The starting design was a 116-residue nanobody modelled against the C-terminal domain of rat glutathione S-transferase alpha-1, with its three CDR loops resting on a mostly helical face.

Target sequence: DMKERALIDMYTEGILDLTEMIMQLVICPPDQKEAKTALAKDRTKNRYLPAFEKVLKSHGQDYLVGNRLTRVDIHLLELLLYVEEFDASLLTSFPLLKAFKSRISSLPNVKKFLQPGSQRKLPV

Starting nanobody: EVQLVESGGGLVQPGRSLTLSCAASGFISSSNVVGWYRQAPGKQRELVAAIWLRVTKYADSVKGRFTISRDNAKNSIYLQMNSLRPEDTALYYCAAFPITAEDSYWGQGTQVTVSS

Predicted complex (target, then binder):
């Protein structure tokens, strides 16, 4: 489906933008960490998480696109797991994302995919 | 208790290729950022490449020539270096950055020398 493919690509780009910001924070010199941490927290709380919360609210389904598991759900889950470790308070205002995180991470095939050493391909 | 050990360095001619390997002892989460840094004589250590999940970052000077990859099953990180130049001569370090720790883990380095 061309429409669903476009949505998967768009959401993936958004997730990768935040992922890159977080990577820059982690690897930056110590004198830059405070500023980059503040920026990453602000963007997470005020731009990226609200956008994905709104997507889930807009259709009420268990997945981001097409009411089925796709690679973008895995990308979002990985990001949410990091956000929780980084600062769990960032998720406080996003109940649909918290439910999404628990729901997707509990799927047996996803658990296997996320284990260390997994070579499984992402779902389409 | 993570130790990182680099290998694969050596003396090579310009234009040739090398693969650096980094073996980790102990657990490194698949969600940790890992990367390669290098330090040439008289210069500061600089990032060469980093990988986290599916996102990679490269120094401008190595884009298109170097490729970082990670094998979580082998607990190893790789740097494929193609089209090597004399300015790539440096001590190359493997590094890992745990999500929740302030400290990073570093190897002792492997020397890459690109010379005629």
């Amino acid at each position: 489906d061309m429409k669903e493919r476009a949505l998967i690509d768009m959401y993936t780009e958004g997730i990768l933008d935040l992922t890159e910001m977080i990577m820059q924070l982690v690897i930056c010199p110590p004198d830059q960490k405070e500023a980059k941490t503040a920026l990453a927290k602000d963007r997470t709380k005020n731009r990226y998480l609200p956008a994905f919360e709104k997507v889930l609210k807009s259709h009420g389904q268990d997945y981001l696109v097409g009411n089925r598991l796709t690679r973008v759900d895995i990308h979002l889950l990985e990001l949410l797991l990091y956000v929780e470790e980084f600062d769990a308070s960032l998720l406080t205002s996003f109940p649909l994302l918290k439910a999404f995180k628990s729901r997707i991470s509990s799927l047996p095939n996803v658990k296997k995919f996320l284990q260390p050493g997994s070579q499984r391909k992402l779902p389409v | 208790e993570v130790q990182l050990v680099e290998s694969g360095g050596g003396l090579v001619q310009p234009g040739r290729s090398l693969t650096l390997s980094c073996a980790a002892s102990g657990f490194i989460s698949s969600s940790n950022v890992v990367g390669w840094y290098r330090q040439a004589p008289g210069k500061q250590r600089e990032l060469v490449a980093a990988i986290w999940l599916r996102v990679t970052k490269y120094a401008d000077s190595v884009k298109g020539r170097f490729t970082i990859s990670r094998d979580n099953a082998k607990n190893s990180i790789y740097l494929q270096m193609n089209s090597l130049r004399p300015e790539d001569t440096a001590l190359y370090y493997c590094a890992a950055f745990p999500i929740t720790a302030e400290d990073s883990y570093w190897g002792q380095g492997t020397q890459v020398t690109v010379s005629s």

Numbering is sequential along each chain and follows no antibody scheme. In the binder's CDR2, Trp52 and Val55 covered a patch around target Thr19 and Met23, while Arg54 lay against target His75. Binder Val33 and Phe97 met target Val26 and Ile27, binder Ile99 reached target Tyr82 and Glu85, and binder Phe27 leaned on target Pro116. All structures and outcomes here come from computer prediction, and none was measured in an experiment.

The first variant was K57L/E102R. Binder Lys57 in CDR2 only grazed target Met23, Gln24 and Ile27, and Glu102 in CDR3 had no stable partner. Predicted affinity increased, and the pair became the running best. Leu57 settled against target Glu20 and Met23, while Arg102 stayed unengaged. Better nonpolar packing was a plausible cause, although this variant could not separate the two edits.

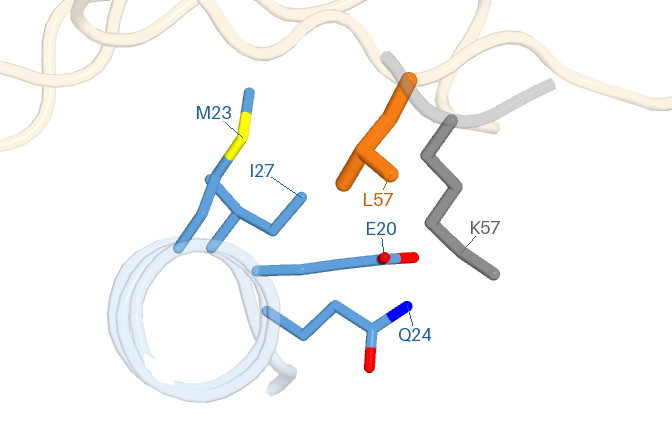
K57L beside target Glu20, Met23, Gln24 and Ile27, with the old side chain gray, the new one orange and target residues blue. Dashes in these pictures mark polar contacts in a single prediction; the text follows the consensus of the predictions, so the two can differ.

T56V changed a CDR2 threonine that made no consistent target contact. The edit was expected to help and was kept. Val56 made none either, but the pose shifted: binder Leu53 met target Glu78, binder Arg54 hydrogen-bonded to target His75, and framework Asn72 reached target Gly117. The benefit was probably indirect, through how the loop sat.

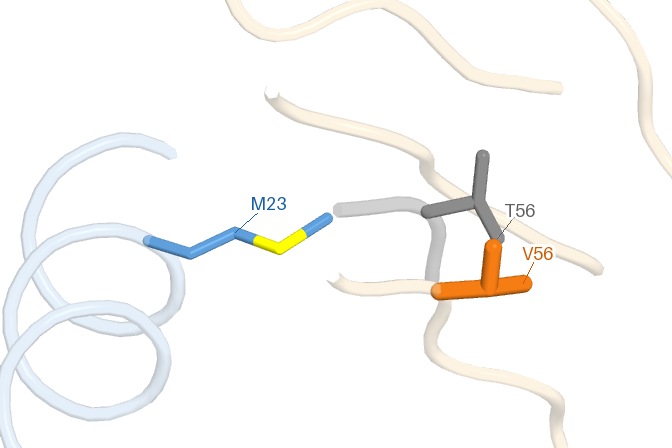
T56V near target Met23.

I99L altered the CDR3 isoleucine resting on target Tyr82. Predicted affinity was essentially unchanged, so Ile99 stayed. Leucine kept that contact and added target Val26, while binder Val55 lost target Glu20. The two hydrophobic isomers seemed to serve equally well.

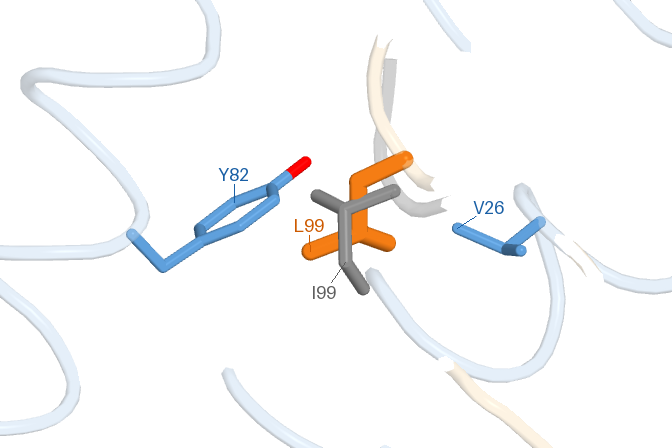
I99L with target Val26 and Tyr82.

L57K put lysine back where leucine lay against target Glu20 and Met23. Predicted affinity decreased sharply, and Leu57 was retained. Lysine only skimmed the surface, and the pose moved, breaking hydrogen bonds to target His75 and Arg120. This reversal isolated position 57 and suggested that a compact nonpolar side chain suits the target methionine better than a flexible charged one.

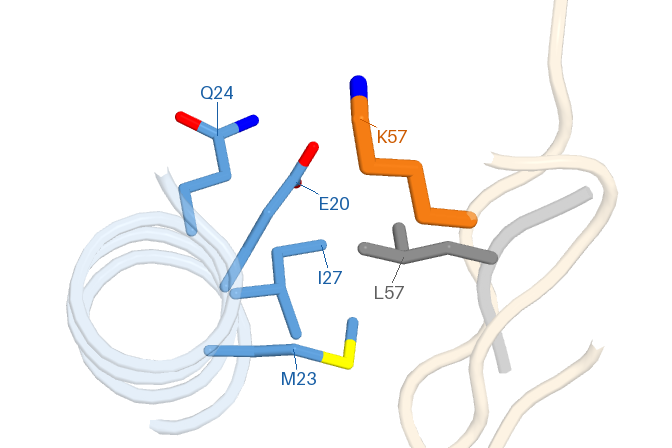
L57K with target Glu20, Met23, Gln24 and Ile27.

A50L enlarged a CDR2 alanine in slight contact with target Met23. It was expected to hurt badly and was dropped. No reliable pose emerged, so there were no new contacts to read. There may be too little room for leucine here.

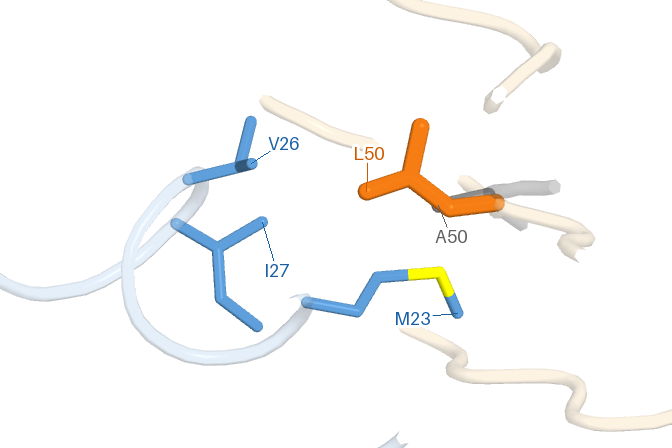
A50L near target Met23, Val26 and Ile27.

L57K/I99L combined edits at the leucine on target Glu20 and Met23 and the isoleucine on target Tyr82. A large decrease in predicted affinity left the running best in place. Leu99 held target Tyr82, but Lys57 again made only glancing contact, and binder Ser30 lost its hydrogen bond to target Arg120. Given the single edits, lysine was the likely cause.

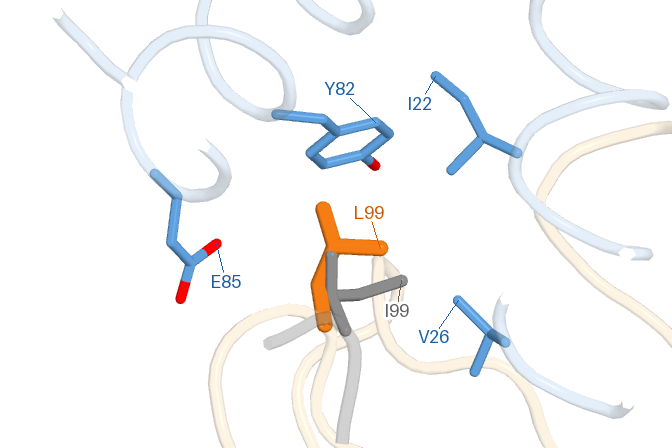
I99L, from L57K/I99L, with target Ile22, Val26, Tyr82 and Glu85.

L57H/I99L replaced the same two residues, which touched target Glu20, Met23 and Tyr82. Predicted affinity stayed about level, and neither edit was adopted. His57 hydrogen-bonded to target Gln24 and lay against target Ile27, while Leu99 contacted target Ile22, Val26, Tyr82 and Phe86. Histidine apparently found substitute contacts where lysine had not, though it was never tried alone.

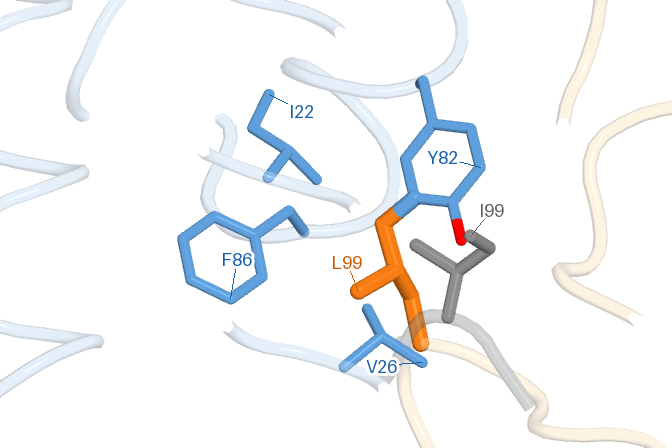
I99L, from L57H/I99L, with target Ile22, Val26, Tyr82 and Phe86.

S30D placed an acid at the CDR1 serine that hydrogen-bonded to target Arg120. Predicted affinity increased, and the edit joined the running best. Asp30 pressed against that arginine and formed a salt bridge with it. Pairing opposite charges probably offered more than the neutral hydroxyl had.

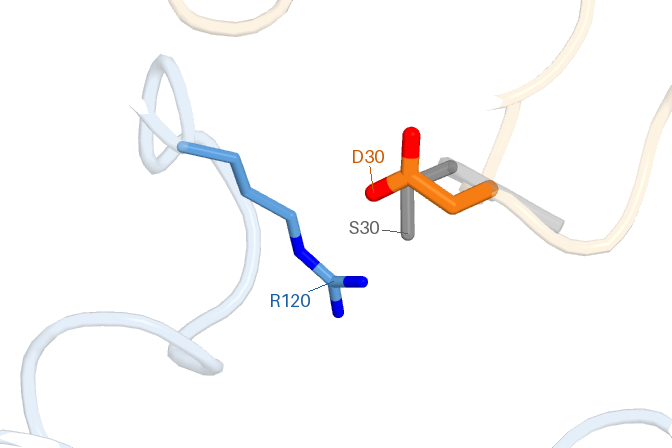
S30D with target Arg120.

R54G removed a CDR2 side chain that contacted target His75, Arg120 and Leu122, formed a salt bridge with target Glu78 and hydrogen-bonded to the backbone of target Arg120. Predicted affinity decreased steeply, and the edit was discarded. Gly54 had no lasting contact with the target. Glycine likely left this site empty and may also have loosened the loop.

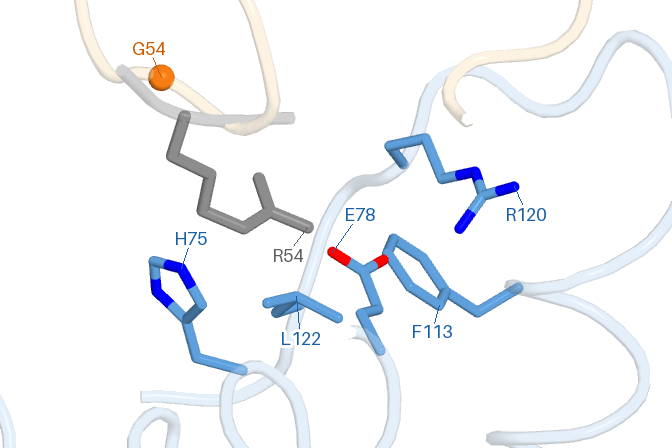
R54G among target His75, Glu78, Phe113, Arg120 and Leu122.

P98F replaced a CDR3 proline that brushed target Val26. The change was expected to hurt greatly, so proline stayed. Phe98 found no stable partner, and the salt bridge between binder Asp30 and target Arg120 disappeared. Proline may matter by holding the loop in shape, despite touching so little.

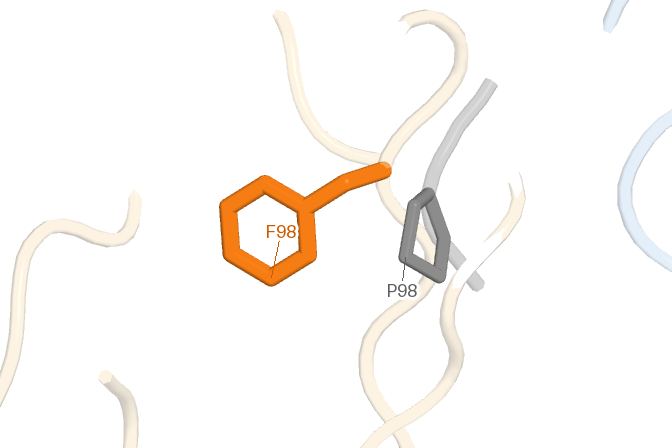
P98F, with no target residue close enough to be drawn.

R102D reversed the charge of a CDR3 arginine that just reached target Lys33. Predicted affinity hardly moved, and Arg102 remained. Asp102 made a salt bridge with the lysine, but contacts with target Leu16, Val26 and Gln119 were lost elsewhere, perhaps cancelling the gain.

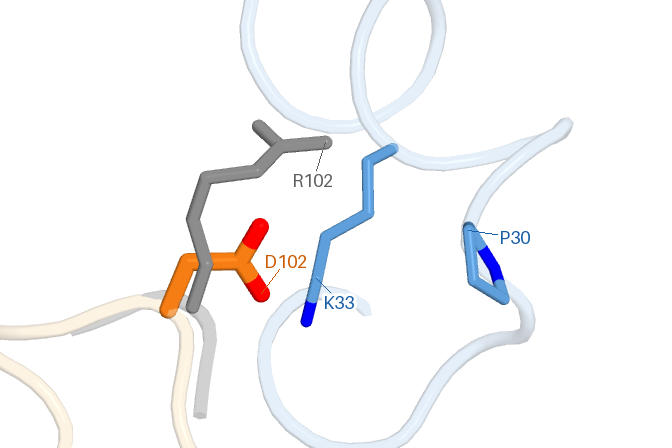
R102D with target Pro30 and Lys33.

S31H enlarged the CDR1 serine that hydrogen-bonded to target Glu85. It was expected neither to help nor to hurt, and was not kept. His31 bonded to the same glutamate, so the ring seemed to add little to what serine already did.

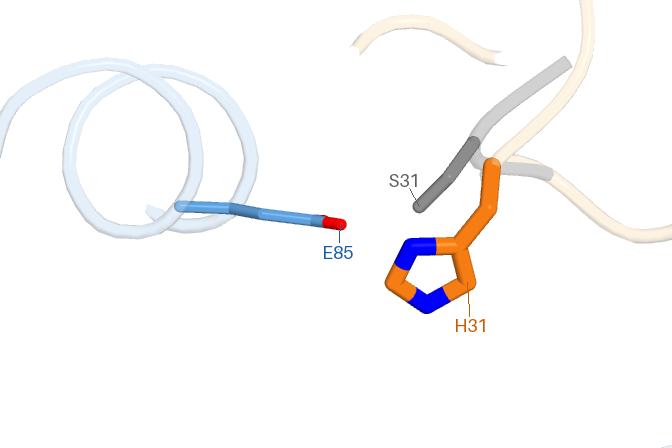
S31H with target Glu85.

L57K was then tried with binder Asp30 present, again replacing the leucine on target Glu20 and Met23. Predicted affinity decreased, and leucine stayed. Lys57 made only faint contact with target Met23 and Gln24, and its CDR2 neighbours lost packing against target His75 and Leu16. This again suggested that leucine helps seat the loop.

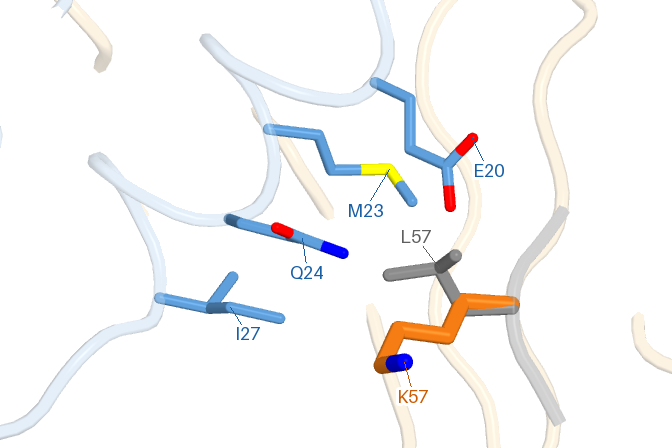
L57K near target Glu20, Met23, Gln24 and Ile27.

S31A removed the binder hydroxyl that bonded to target Glu85. With predicted affinity about the same, the running best stood. Ala31 lay against target Tyr82 and hydrogen-bonded to it through the binder backbone. The bond to the glutamate therefore looked replaceable.

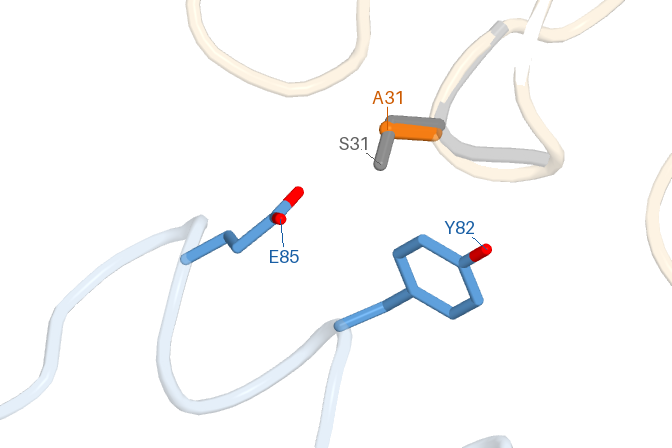
S31A with target Tyr82 and Glu85.

F27Y added a hydroxyl to the CDR1 ring leaning on target Pro116. It made no clear difference to predicted affinity and was not carried forward. Tyr27 rested on the same proline, presumably using the ring that both residues share.

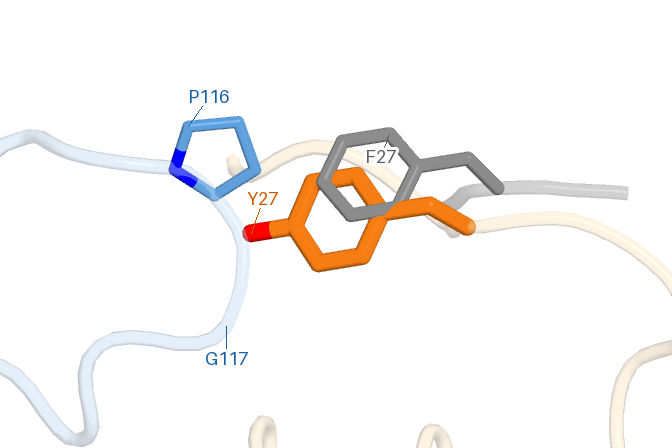
F27Y with target Pro116 and Gly117.

R54H exchanged the CDR2 arginine that touched target His75, Arg120 and Leu122 and paired with target Glu78. Predicted affinity increased, making this the running best. His54 still packed against target His75 and Leu122, and a hydrogen bond to target Glu78 replaced the salt bridge. Taken with R54G, this suggested that the site needs filling and a polar partner more than a full positive charge. The contacts did not explain why histidine surpassed arginine.

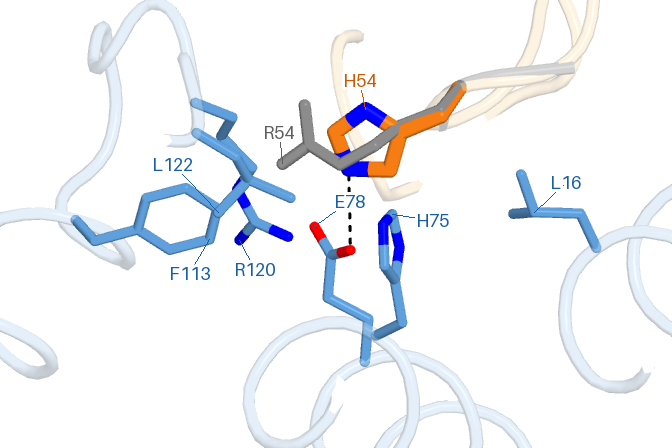
R54H among target Leu16, His75, Glu78, Phe113, Arg120 and Leu122.

A50Y/F97W enlarged both the CDR2 alanine grazing target Met23 and the CDR3 phenylalanine on target Val26 and Ile27. The pair was expected to hurt severely and was rejected. The binder could not be placed with confidence. Crowding at position 50 would agree with A50L, but the effect of Trp97 was not isolated.

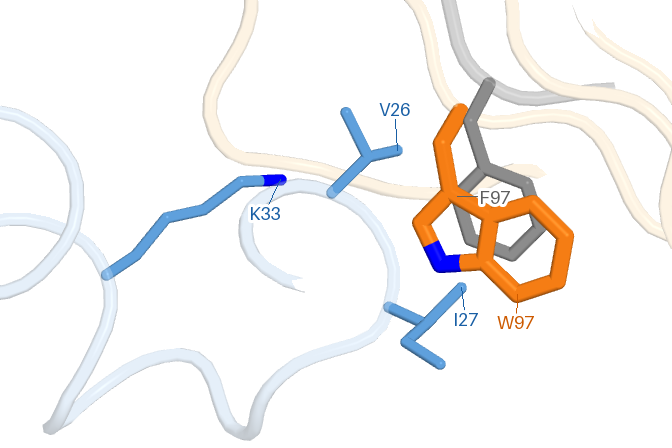
F97W, from A50Y/F97W, near target Val26, Ile27 and Lys33.

The best design overall carried S30D/R54H/T56V/K57L/E102R. Its predicted affinity was far above that of the start, and its interface was modelled with confidence.

Final nanobody: EVQLVESGGGLVQPGRSLTLSCAASGFISDSNVVGWYRQAPGKQRELVAAIWLHVVLYADSVKGRFTISRDNAKNSIYLQMNSLRPEDTALYYCAAFPITARDSYWGQGTQVTVSS

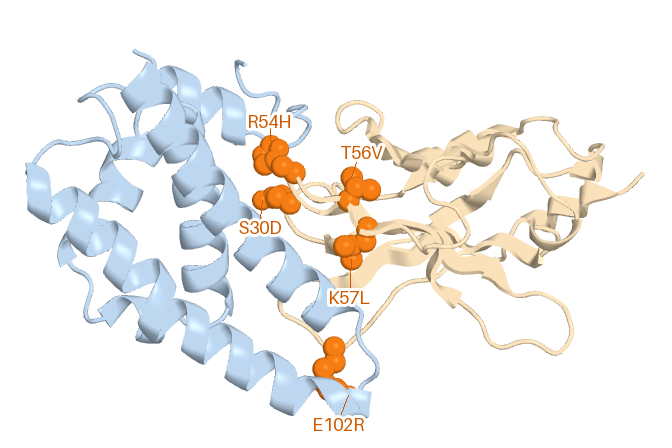
The final complex, with the target pale blue, the binder pale orange and the side chains that differ from the start as orange spheres.

The predictions favored a binder that covers the target's hydrophobic patch of Ile22, Met23, Val26, Ile27 and Tyr82 with nonpolar side chains, here Val33, Trp52, Val55, Leu57, Phe97 and Ile99. Beside that patch, they favored an acid at binder position 30 facing target Arg120, and a histidine at 54 that packs against target His75 and Leu122 while bonding to target Glu78. Valine was preferred to threonine at binder position 56 despite making no steady contact, and framework residues 71 to 73 hydrogen-bonded to the target loop from Gly117 to Gln119.

Binder positions 27, 31, 99 and 102 tolerated the alternatives tried, and a new salt bridge did not always raise predicted affinity. The predictions argued against lysine at 57, glycine at 54, phenylalanine in place of Pro98 and bulky side chains at 50.